The target is a nucleotidyltransferase domain-containing protein from a Spirochaetota bacterium.

Target sequence: MRTGKPQKNDYPLLGAKKDFSERILSGYKDAHKAADYLKSNYSVRKVLLFGSLVNGDYFHDRSDIDIAVEGLPENCYYQAVGELMDLIHDFSIDVVDLNACNPGLIKRIIQESISL

Starting minibinder sequence: SNEEEERRRFKARRKATYSLIEELIREVRSRRLRRRLKTLKRAIVKRKDVMTSEDLDKVVRLLSKIIEEMLQ

Co-folded model of the target and the binder:
């Protein structure tokens, strides 16, 4: 008869959980896809990735792709959002138009972002 | 009609649209459709202070497409 205490390896849930790294990588790929689309179809000058994909400390399964866009034509915001929803299926997307954004928020985004 | 009545109707329509989106987010079983609804919800919030009636028309058209997909 075995008398030892259960080890961590005896619990089927330990170590079996899928690594968030694959989800994060997918998020980066989809963020680049969105950025390339906006640059090609709307002549956007800059697309900045920010939020949990940049600061992975709070990334989770339901995290958005957060992008900020510079140079989007004035009346194209909802058209562009609609097209991104058709292009990107595995994430919700939060699109910040830097031309219609609070200067304080712009500063925080620039400090925390990666240029795509 | 007068401009005040038009503004009141716009705000009521925007509120009704937003409320419908929130209800659909709670009811939809598809993760893909829920993500699209969340994207649209955030687009309303991000531009609430600058949204025009024409913008709301675009939002309603996008929402209609999502609803049509839900019904298939």
């Amino acid at each position: 008869m075995r008398t030892g205490k259960p080890q961590k390896n005896d619990y089927p849930l330990l170590g079996a959980k899928k690594d968030f790294s694959e989800r994060i990588l997918s998020g980066y790929k989809d963020a680049h896809k969105a950025a390339d689309y906006l640059k090609s179809n709307y002549s956007v000058r800059k697309v900045l990735l920010f939020g949990s994909l940049v600061n992975g400390d709070y990334f989770h399964d339901r995290s958005d792709i957060d992008i900020a866009v510079e140079g989007l034509p004035e009346n194209c915001y909802y058209q562009a959002v609609g097209e991104l929803m058709d292009l990107i299926h595995d994430f919700s997307i939060d699109v910040v138009d830097l031309n219609a954004c609070n200067p304080g928020l712009i500063k925080r985004i620039i400090q925390e972002s990666i240029s795509l | 009609s007068n401009e005040e009545e038009e503004r009141r109707r716009f705000k009521a329509r925007r509120k009704a649209t937003y409320s419908l989106i929130e209800e659909l987010i709670r009811e939809v079983r598809s993760r893909r459709l829920r993500r699209r609804l969340k994207t649209l919800k955030r687009a309303i919030v991000k531009r609430k202070d600058v949204m025009t009636s024409e913008d709301l028309d675009k939002v309603v058209r996008l929402l209609s497409k999502i609803i049509e997909e839900m019904l298939q």

All structures and effects described here are computed predictions, and binding has not been measured.

The first design mutates binder Arg32 to Phe and Asp55 to Leu, and the predicted effect is strongly negative. In the starting binder, Arg32 on helix 2 lies against target His89 and hydrogen-bonds to it, while Asp55 on helix 3 touches target Tyr78. Both replacements are hydrophobic, and Phe cannot supply that hydrogen bond. The mutant cannot be placed reliably on the target, so its contacts are unknown. The starting binder remains the template, the best design so far and the one to which new mutations are applied.

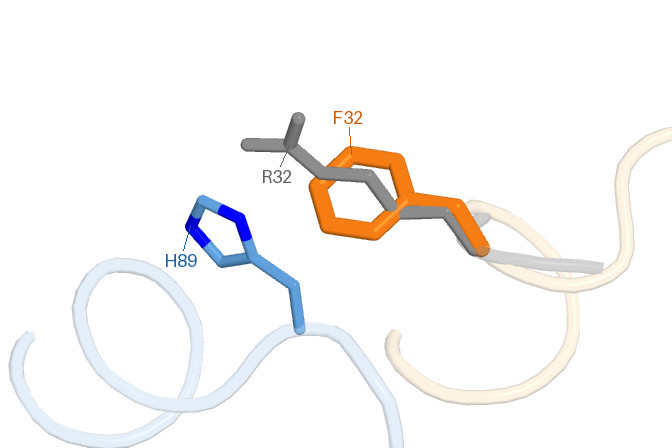
Binder Arg32 to Phe is shown beside target His89, with the old side chain in gray, the new one in orange and the target in blue. In every panel, a dashed line is a polar contact in that particular model; a bond that most other predictions lack is treated as absent in the text.

Mutating Lys46 to Tyr and Arg47 to Ile, both on binder helix 2, gives a much poorer predicted binder. In the template, Lys46 forms a salt bridge with target Asp94 and touches Val96, while Arg47 pairs with target Asp97 and lies against Tyr77 and Tyr78. The mutant has no dependable binding mode. Removing both positive charges opposite these aspartates is a plausible cause, though the two positions need not matter equally.

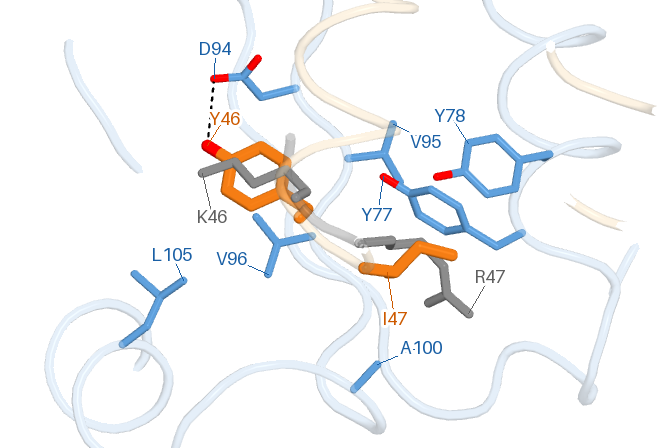
Binder Lys46 to Tyr and Arg47 to Ile are shown near target Tyr77, Tyr78, Asp94 and Val96.

On binder helix 3, Lys58 to Ile together with Leu62 to Val is predicted to be damaging. Ile58 still touches target Tyr78 but loses the lysine's hydrogen bond to the backbone of target Asn75. Val62 meets target Gly82 and Met85, as the leucine does. Glycine has no side chain, so the shorter valine may fill the space above it less well, but the pair does not separate this from the change at position 58.

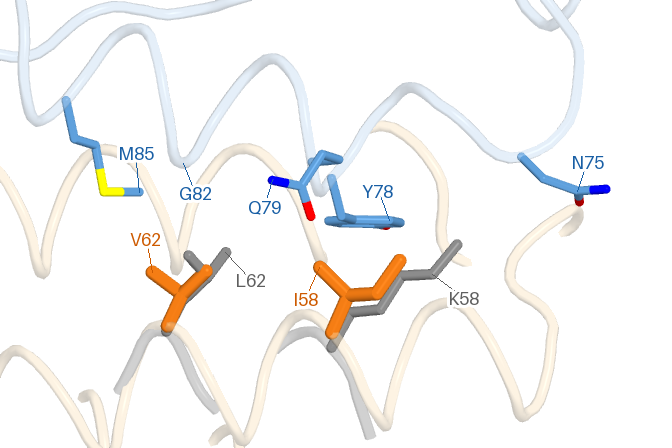
Binder Lys58 to Ile and Leu62 to Val appear with target Asn75, Tyr78, Gly82 and Met85.

With Arg42 to Lys on helix 2 and Asp55 to Phe on helix 3, the design is expected to be a far weaker binder. The template's Arg42 forms a salt bridge with target Asp64, hydrogen-bonds to Ser92 and touches Asp94. Lysine keeps the charge but lacks the broad guanidinium group that can serve several partners, and Phe55 adds bulk where the aspartate meets target Tyr78. Either could be responsible, as the mutant complex is too uncertain to inspect.

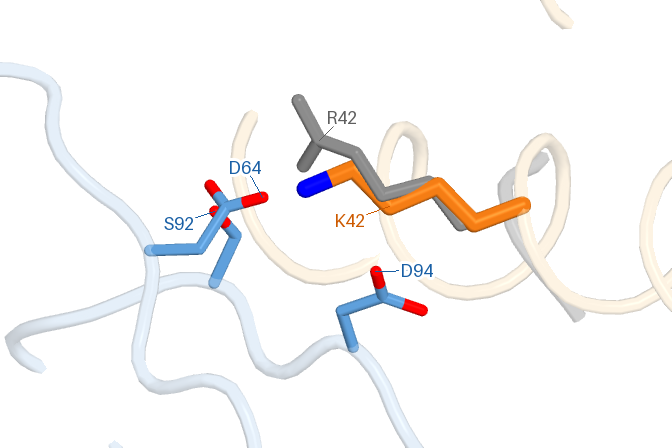
Binder Arg42 to Lys is overlaid on the template's pose, near target Asp64, Ser92 and Asp94.

The next design combines binder Arg47 to Glu with Val59 to Glu and is a much poorer predicted binder. No convincing complex emerges, but the template suggests two problems. Glu47 would face target Asp97 with a like charge, turning attraction into repulsion. Glu59, on helix 3, would put a carboxylate where valine gives target Tyr78 a nonpolar surface to rest on.

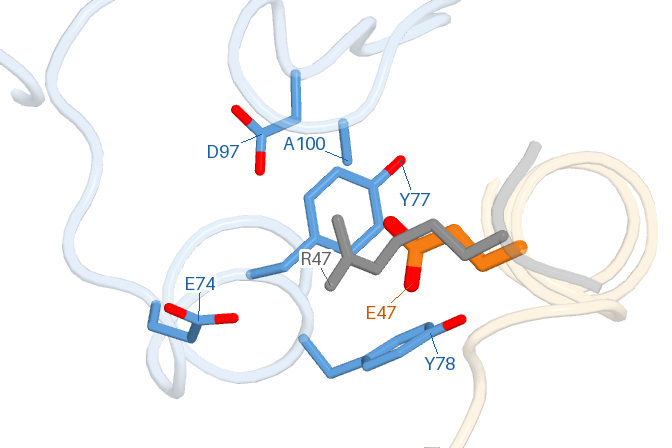
Binder Arg47 to Glu is superimposed on the template's pose, among target Tyr77, Tyr78 and Asp97.

For Arg35 to Glu on binder helix 2 and Met51 to Val in the following loop, the predicted effect is strongly negative. Arg35 sits near the like charge of target Arg23, so reversing it might seem helpful. However, it also hydrogen-bonds to the backbone of target His89 and Asp90 and lies along Asp90, Phe91 and Ser92. Glu35 retains only target Phe91 and Ser92, hydrogen-bonding to the latter, and Val51 hardly reaches target Tyr78, which the methionine contacts. Elsewhere, binder Lys46 leaves target Val96 and binder Leu62 leaves target Met85. A new salt bridge from binder Arg31 to target Asp61 apparently cannot offset these losses.

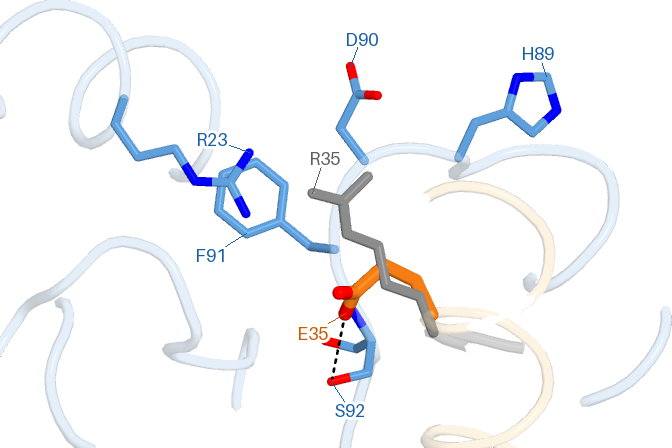
Binder Arg35 to Glu is shown with target Arg23 and the loop from His89 to Ser92.

Mutating binder Arg36 to Lys on helix 2 and Lys58 to Thr on helix 3 is predicted to be advantageous. Lys36 preserves both the contact with target Met85 and the salt bridge with Asp86. Thr58 stays against target Tyr78 and gives up the hydrogen bond to the Asn75 backbone, which therefore seems dispensable. The contacts do not explain the gain or show which mutation provides it. Both are carried into the new template.

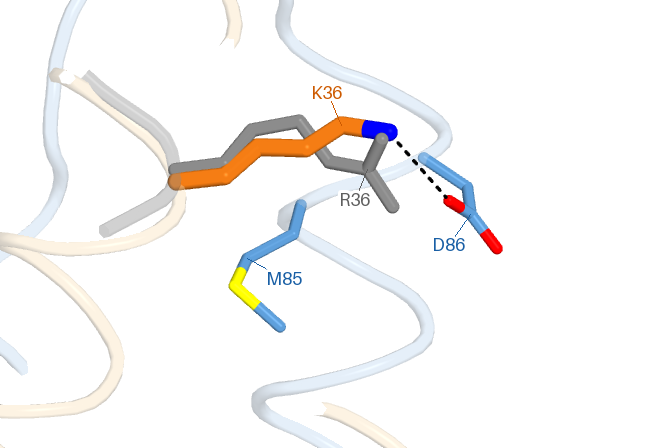
Binder Arg36 to Lys is shown next to target Met85 and Asp86.

A single mutation, Lys36 to Leu, yields a design expected to be a far weaker binder. Leucine still touches target Met85 but cannot pair with Asp86. The neighboring binder Arg35 also loses its hydrogen bond to the target Asp90 backbone and its contact with Phe91. Arg and Lys both offer a hydrocarbon stem for the methionine and a positive tip for the aspartate, and this result suggests that position 36 needs the tip as well as the stem.

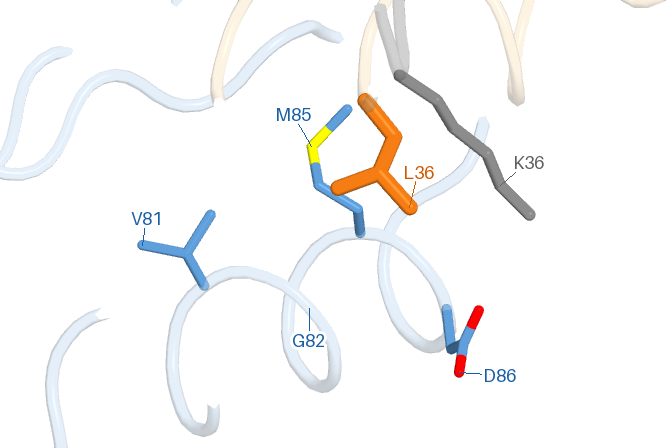
Binder Lys36 to Leu appears with target Val81, Gly82, Met85 and Asp86.

Lys48 to Val, in the binder loop after helix 2, and Ile67 to Arg, on helix 3, together have a positive predicted effect. Neither position makes a lasting contact with the target before or after mutation, so the interface offers no explanation. An influence on the binder's own shape or stability is possible. Both mutations join the template.

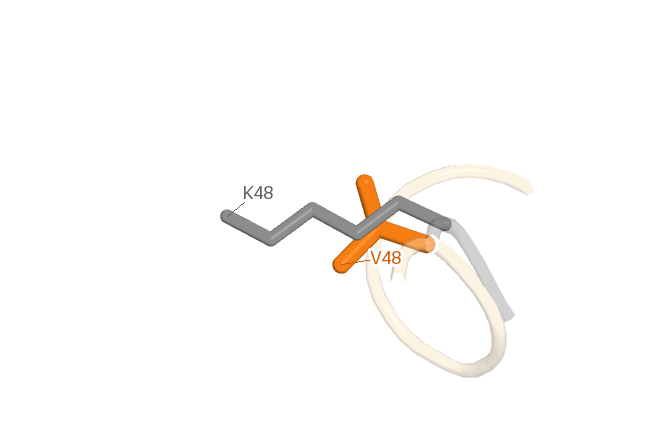
Binder Lys48 to Val is shown, with no target residue near enough to draw.

Combining Lys46 to Leu with Arg47 to Val makes a much poorer predicted binder. The salt bridges to target Asp94 and Asp97 both disappear, and the binder settles into a different arrangement. Leu46 now touches target Met85 in place of Val96, and Val47 has no consistent partner. At least one of the two original side chains probably helps hold helix 2 in position.

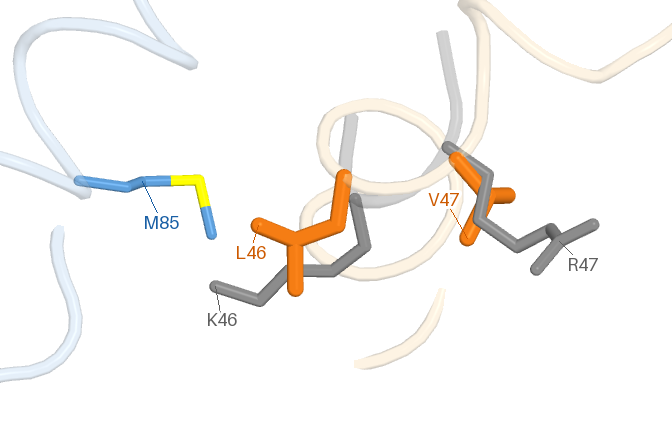
Binder Lys46 to Leu and Arg47 to Val are shown with target Met85, with the old binder overlaid on the new pose.

On its own, binder Arg47 to Val is predicted to be severely damaging. In the template, the arginine lies against target Tyr77 and reaches Asp97 with its charged end. Valine is short, uncharged and less favorable in a helix, and the mutant finds no reliable placement. This mutation alone is enough for a large loss, so it could account for the previous result.

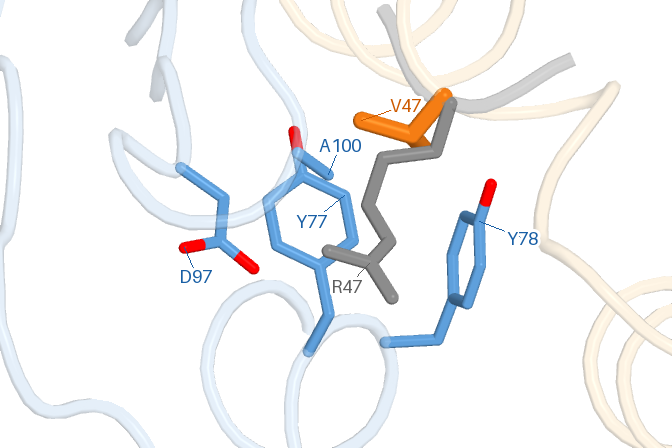
Binder Arg47 to Val is laid over the template's pose, beside target Tyr77, Tyr78, Asp97 and Ala100.

When Leu40 to Phe and Ala43 to Phe are made together on binder helix 2, the predicted effect is large and negative. Leu40 only grazes target Met85, whereas Ala43 sits against target Tyr77, Tyr78 and Val81. Both new rings find partners: Phe40 meets target Tyr78 and Gly82, and Phe43 meets target Tyr77, Val81 and Asp94. Binder Val50 and Glu54 also gain contacts, but toward the other end of the interface binder Arg32 leaves target His89, and binder Arg35 loses its hydrogen bond to target Asp90. The added bulk may tilt the helix away from that target loop, a reminder that new contacts can come at the expense of existing ones.

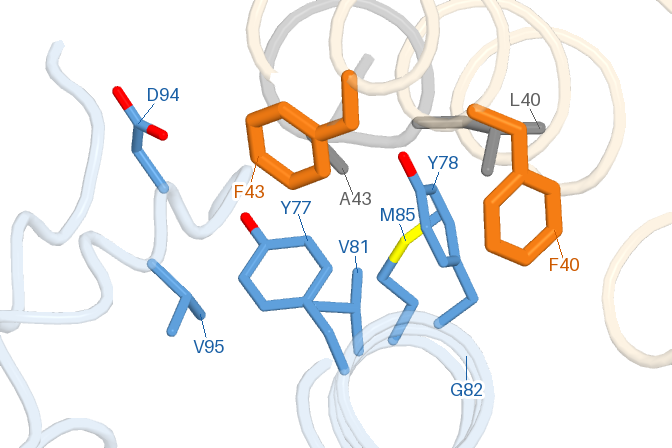
Binder Leu40 to Phe and Ala43 to Phe are shown among target Tyr77, Tyr78, Val81, Gly82, Met85 and Asp94.

A design carrying Arg35 to Lys and Leu40 to Ser is expected to be a much weaker binder. Its position on the target is too uncertain to give contacts. Lys35 keeps the charge but may not reproduce the arginine's hydrogen bonds to the backbone of target His89 and Asp90. Ser40 replaces a good helix former at the edge of target Met85 with a small polar residue, which could unsettle the binder itself. The two effects cannot be separated here.

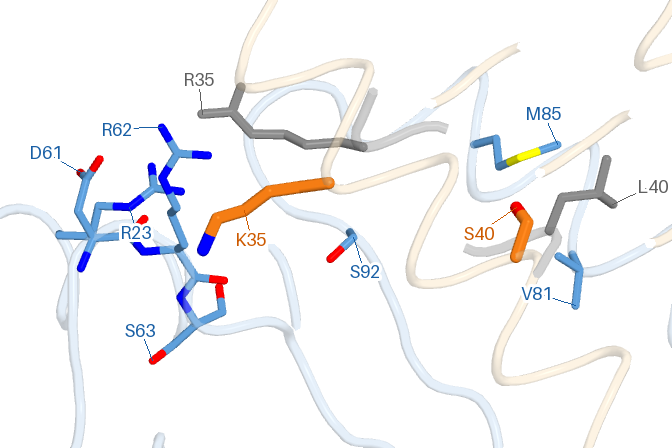
Binder Arg35 to Lys and Leu40 to Ser are overlaid on the template's pose, near target Arg23, Val81, Met85 and Ser92.

Lys46 to Leu, made alone, gives a better predicted binder. Leucine gives up the salt bridge with target Asp94 but rests against both Asp94 and Val96. Meanwhile binder Arg42 releases target Asp64 and Ser92 and forms its own salt bridge with Asp94. The likely benefit is that target Val96 gets a nonpolar neighbor while the aspartate still has a positive partner. The result also points to Val47 as the main problem in the earlier pairing. Leu46 becomes part of the template.

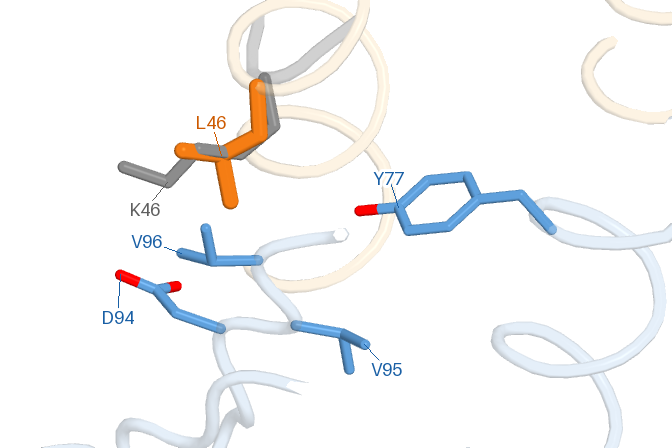
Binder Lys46 to Leu appears with target Tyr77, Asp94, Val95 and Val96.

Binder Leu46 to His with Asp55 to Val is predicted to be highly damaging. His46 keeps the contacts with target Asp94 and Val96 and adds a hydrogen bond to Asp94, while binder Arg42 switches from that aspartate back to target Asp64. Val55 still touches target Tyr78. Exchanging the salt bridge at Asp94 for a hydrogen bond may be costly. However, Leu, Phe and Val at binder position 55 have each accompanied a large loss, always alongside another mutation, so removing Asp55 is also suspect.

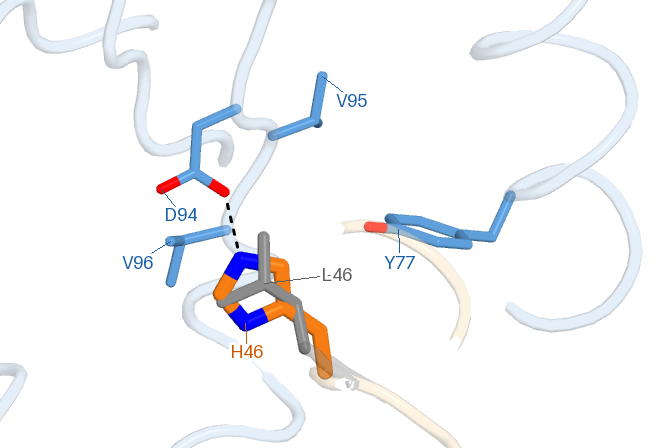
Binder Leu46 to His is shown beside target Tyr77, Asp94, Val95 and Val96.

Mutating Arg32 to Tyr and Arg47 to Tyr produces a poorer predicted binder. Tyr32 maintains the contact with target His89. Tyr47 lies against target Tyr77, Asp97 and Ala100 and hydrogen-bonds to the Asp97 backbone, but the salt bridge is gone, and binder Leu46 loses touch with target Asp94. The loss is milder than in designs with Ile, Glu or Val at position 47. A long side chain with a polar tip may partly stand in for arginine, although the contribution of Tyr32 is unknown.

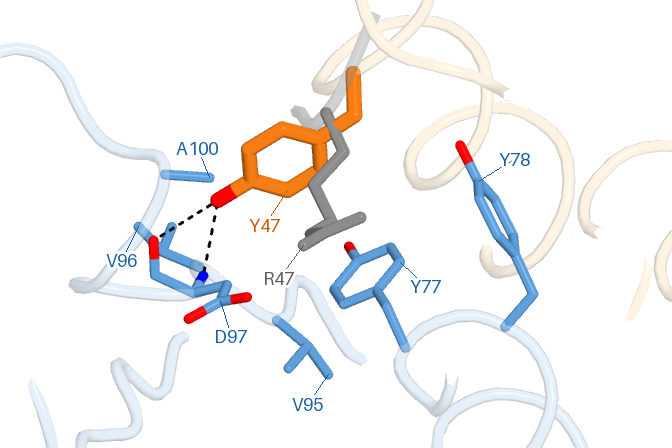
Binder Arg47 to Tyr is shown among target Tyr77, Tyr78, Asp97 and Ala100.

The best design overall is the template carrying Arg36 to Lys, Lys46 to Leu, Lys48 to Val, Lys58 to Thr and Ile67 to Arg. It is expected to be a far stronger binder than the starting sequence, and its interface is predicted with confidence.

Final sequence: SNEEEERRRFKARRKATYSLIEELIREVRSRRLRRKLKTLKRAIVLRVDVMTSEDLDTVVRLLSKIREEMLQ

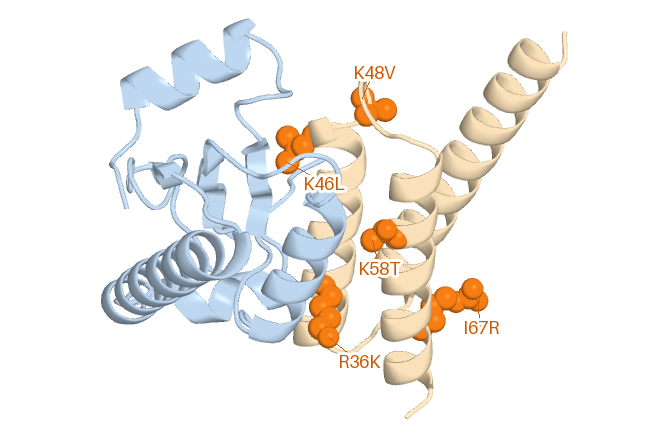
The whole final complex is shown with the target in pale blue, the binder in pale orange and the side chains that differ from the start as orange spheres.

Against this target, the predictions favor a binder whose helix 2 surrounds a compact, largely nonpolar center with long, positive side chains. Single mutations give the clearest evidence: binder position 47 favors Arg, to lie on target Tyr77 and pair with Asp97, and position 36 favors Lys or Arg, to span target Met85 and Asp86. Binder position 46 does better with Leu than Lys against target Val96, with binder Arg42 available to pair with target Asp94.

Paired mutations suggest, less firmly, keeping binder Arg35 against the target loop from His89 to Ser92, binder Arg32 at target His89, and a small Ala43 against target Tyr77, Tyr78 and Val81. Binder Thr39, which is never varied, touches target Met85 and hydrogen-bonds to the Ile93 backbone. Beyond helix 2, binder Met51, Asp55, Thr58 and Val59 gather around target Tyr78, and binder Leu62 covers target Gly82 and Met85.

The predictions disfavor removing the positive charge at binder position 36 or 47. On the weaker evidence of pairs, they also disfavor bulky rings at 40 and 43, replacing Arg35 or Arg42, hydrophobic residues at 55, an acid at 59 and shorter side chains at 51 or 62.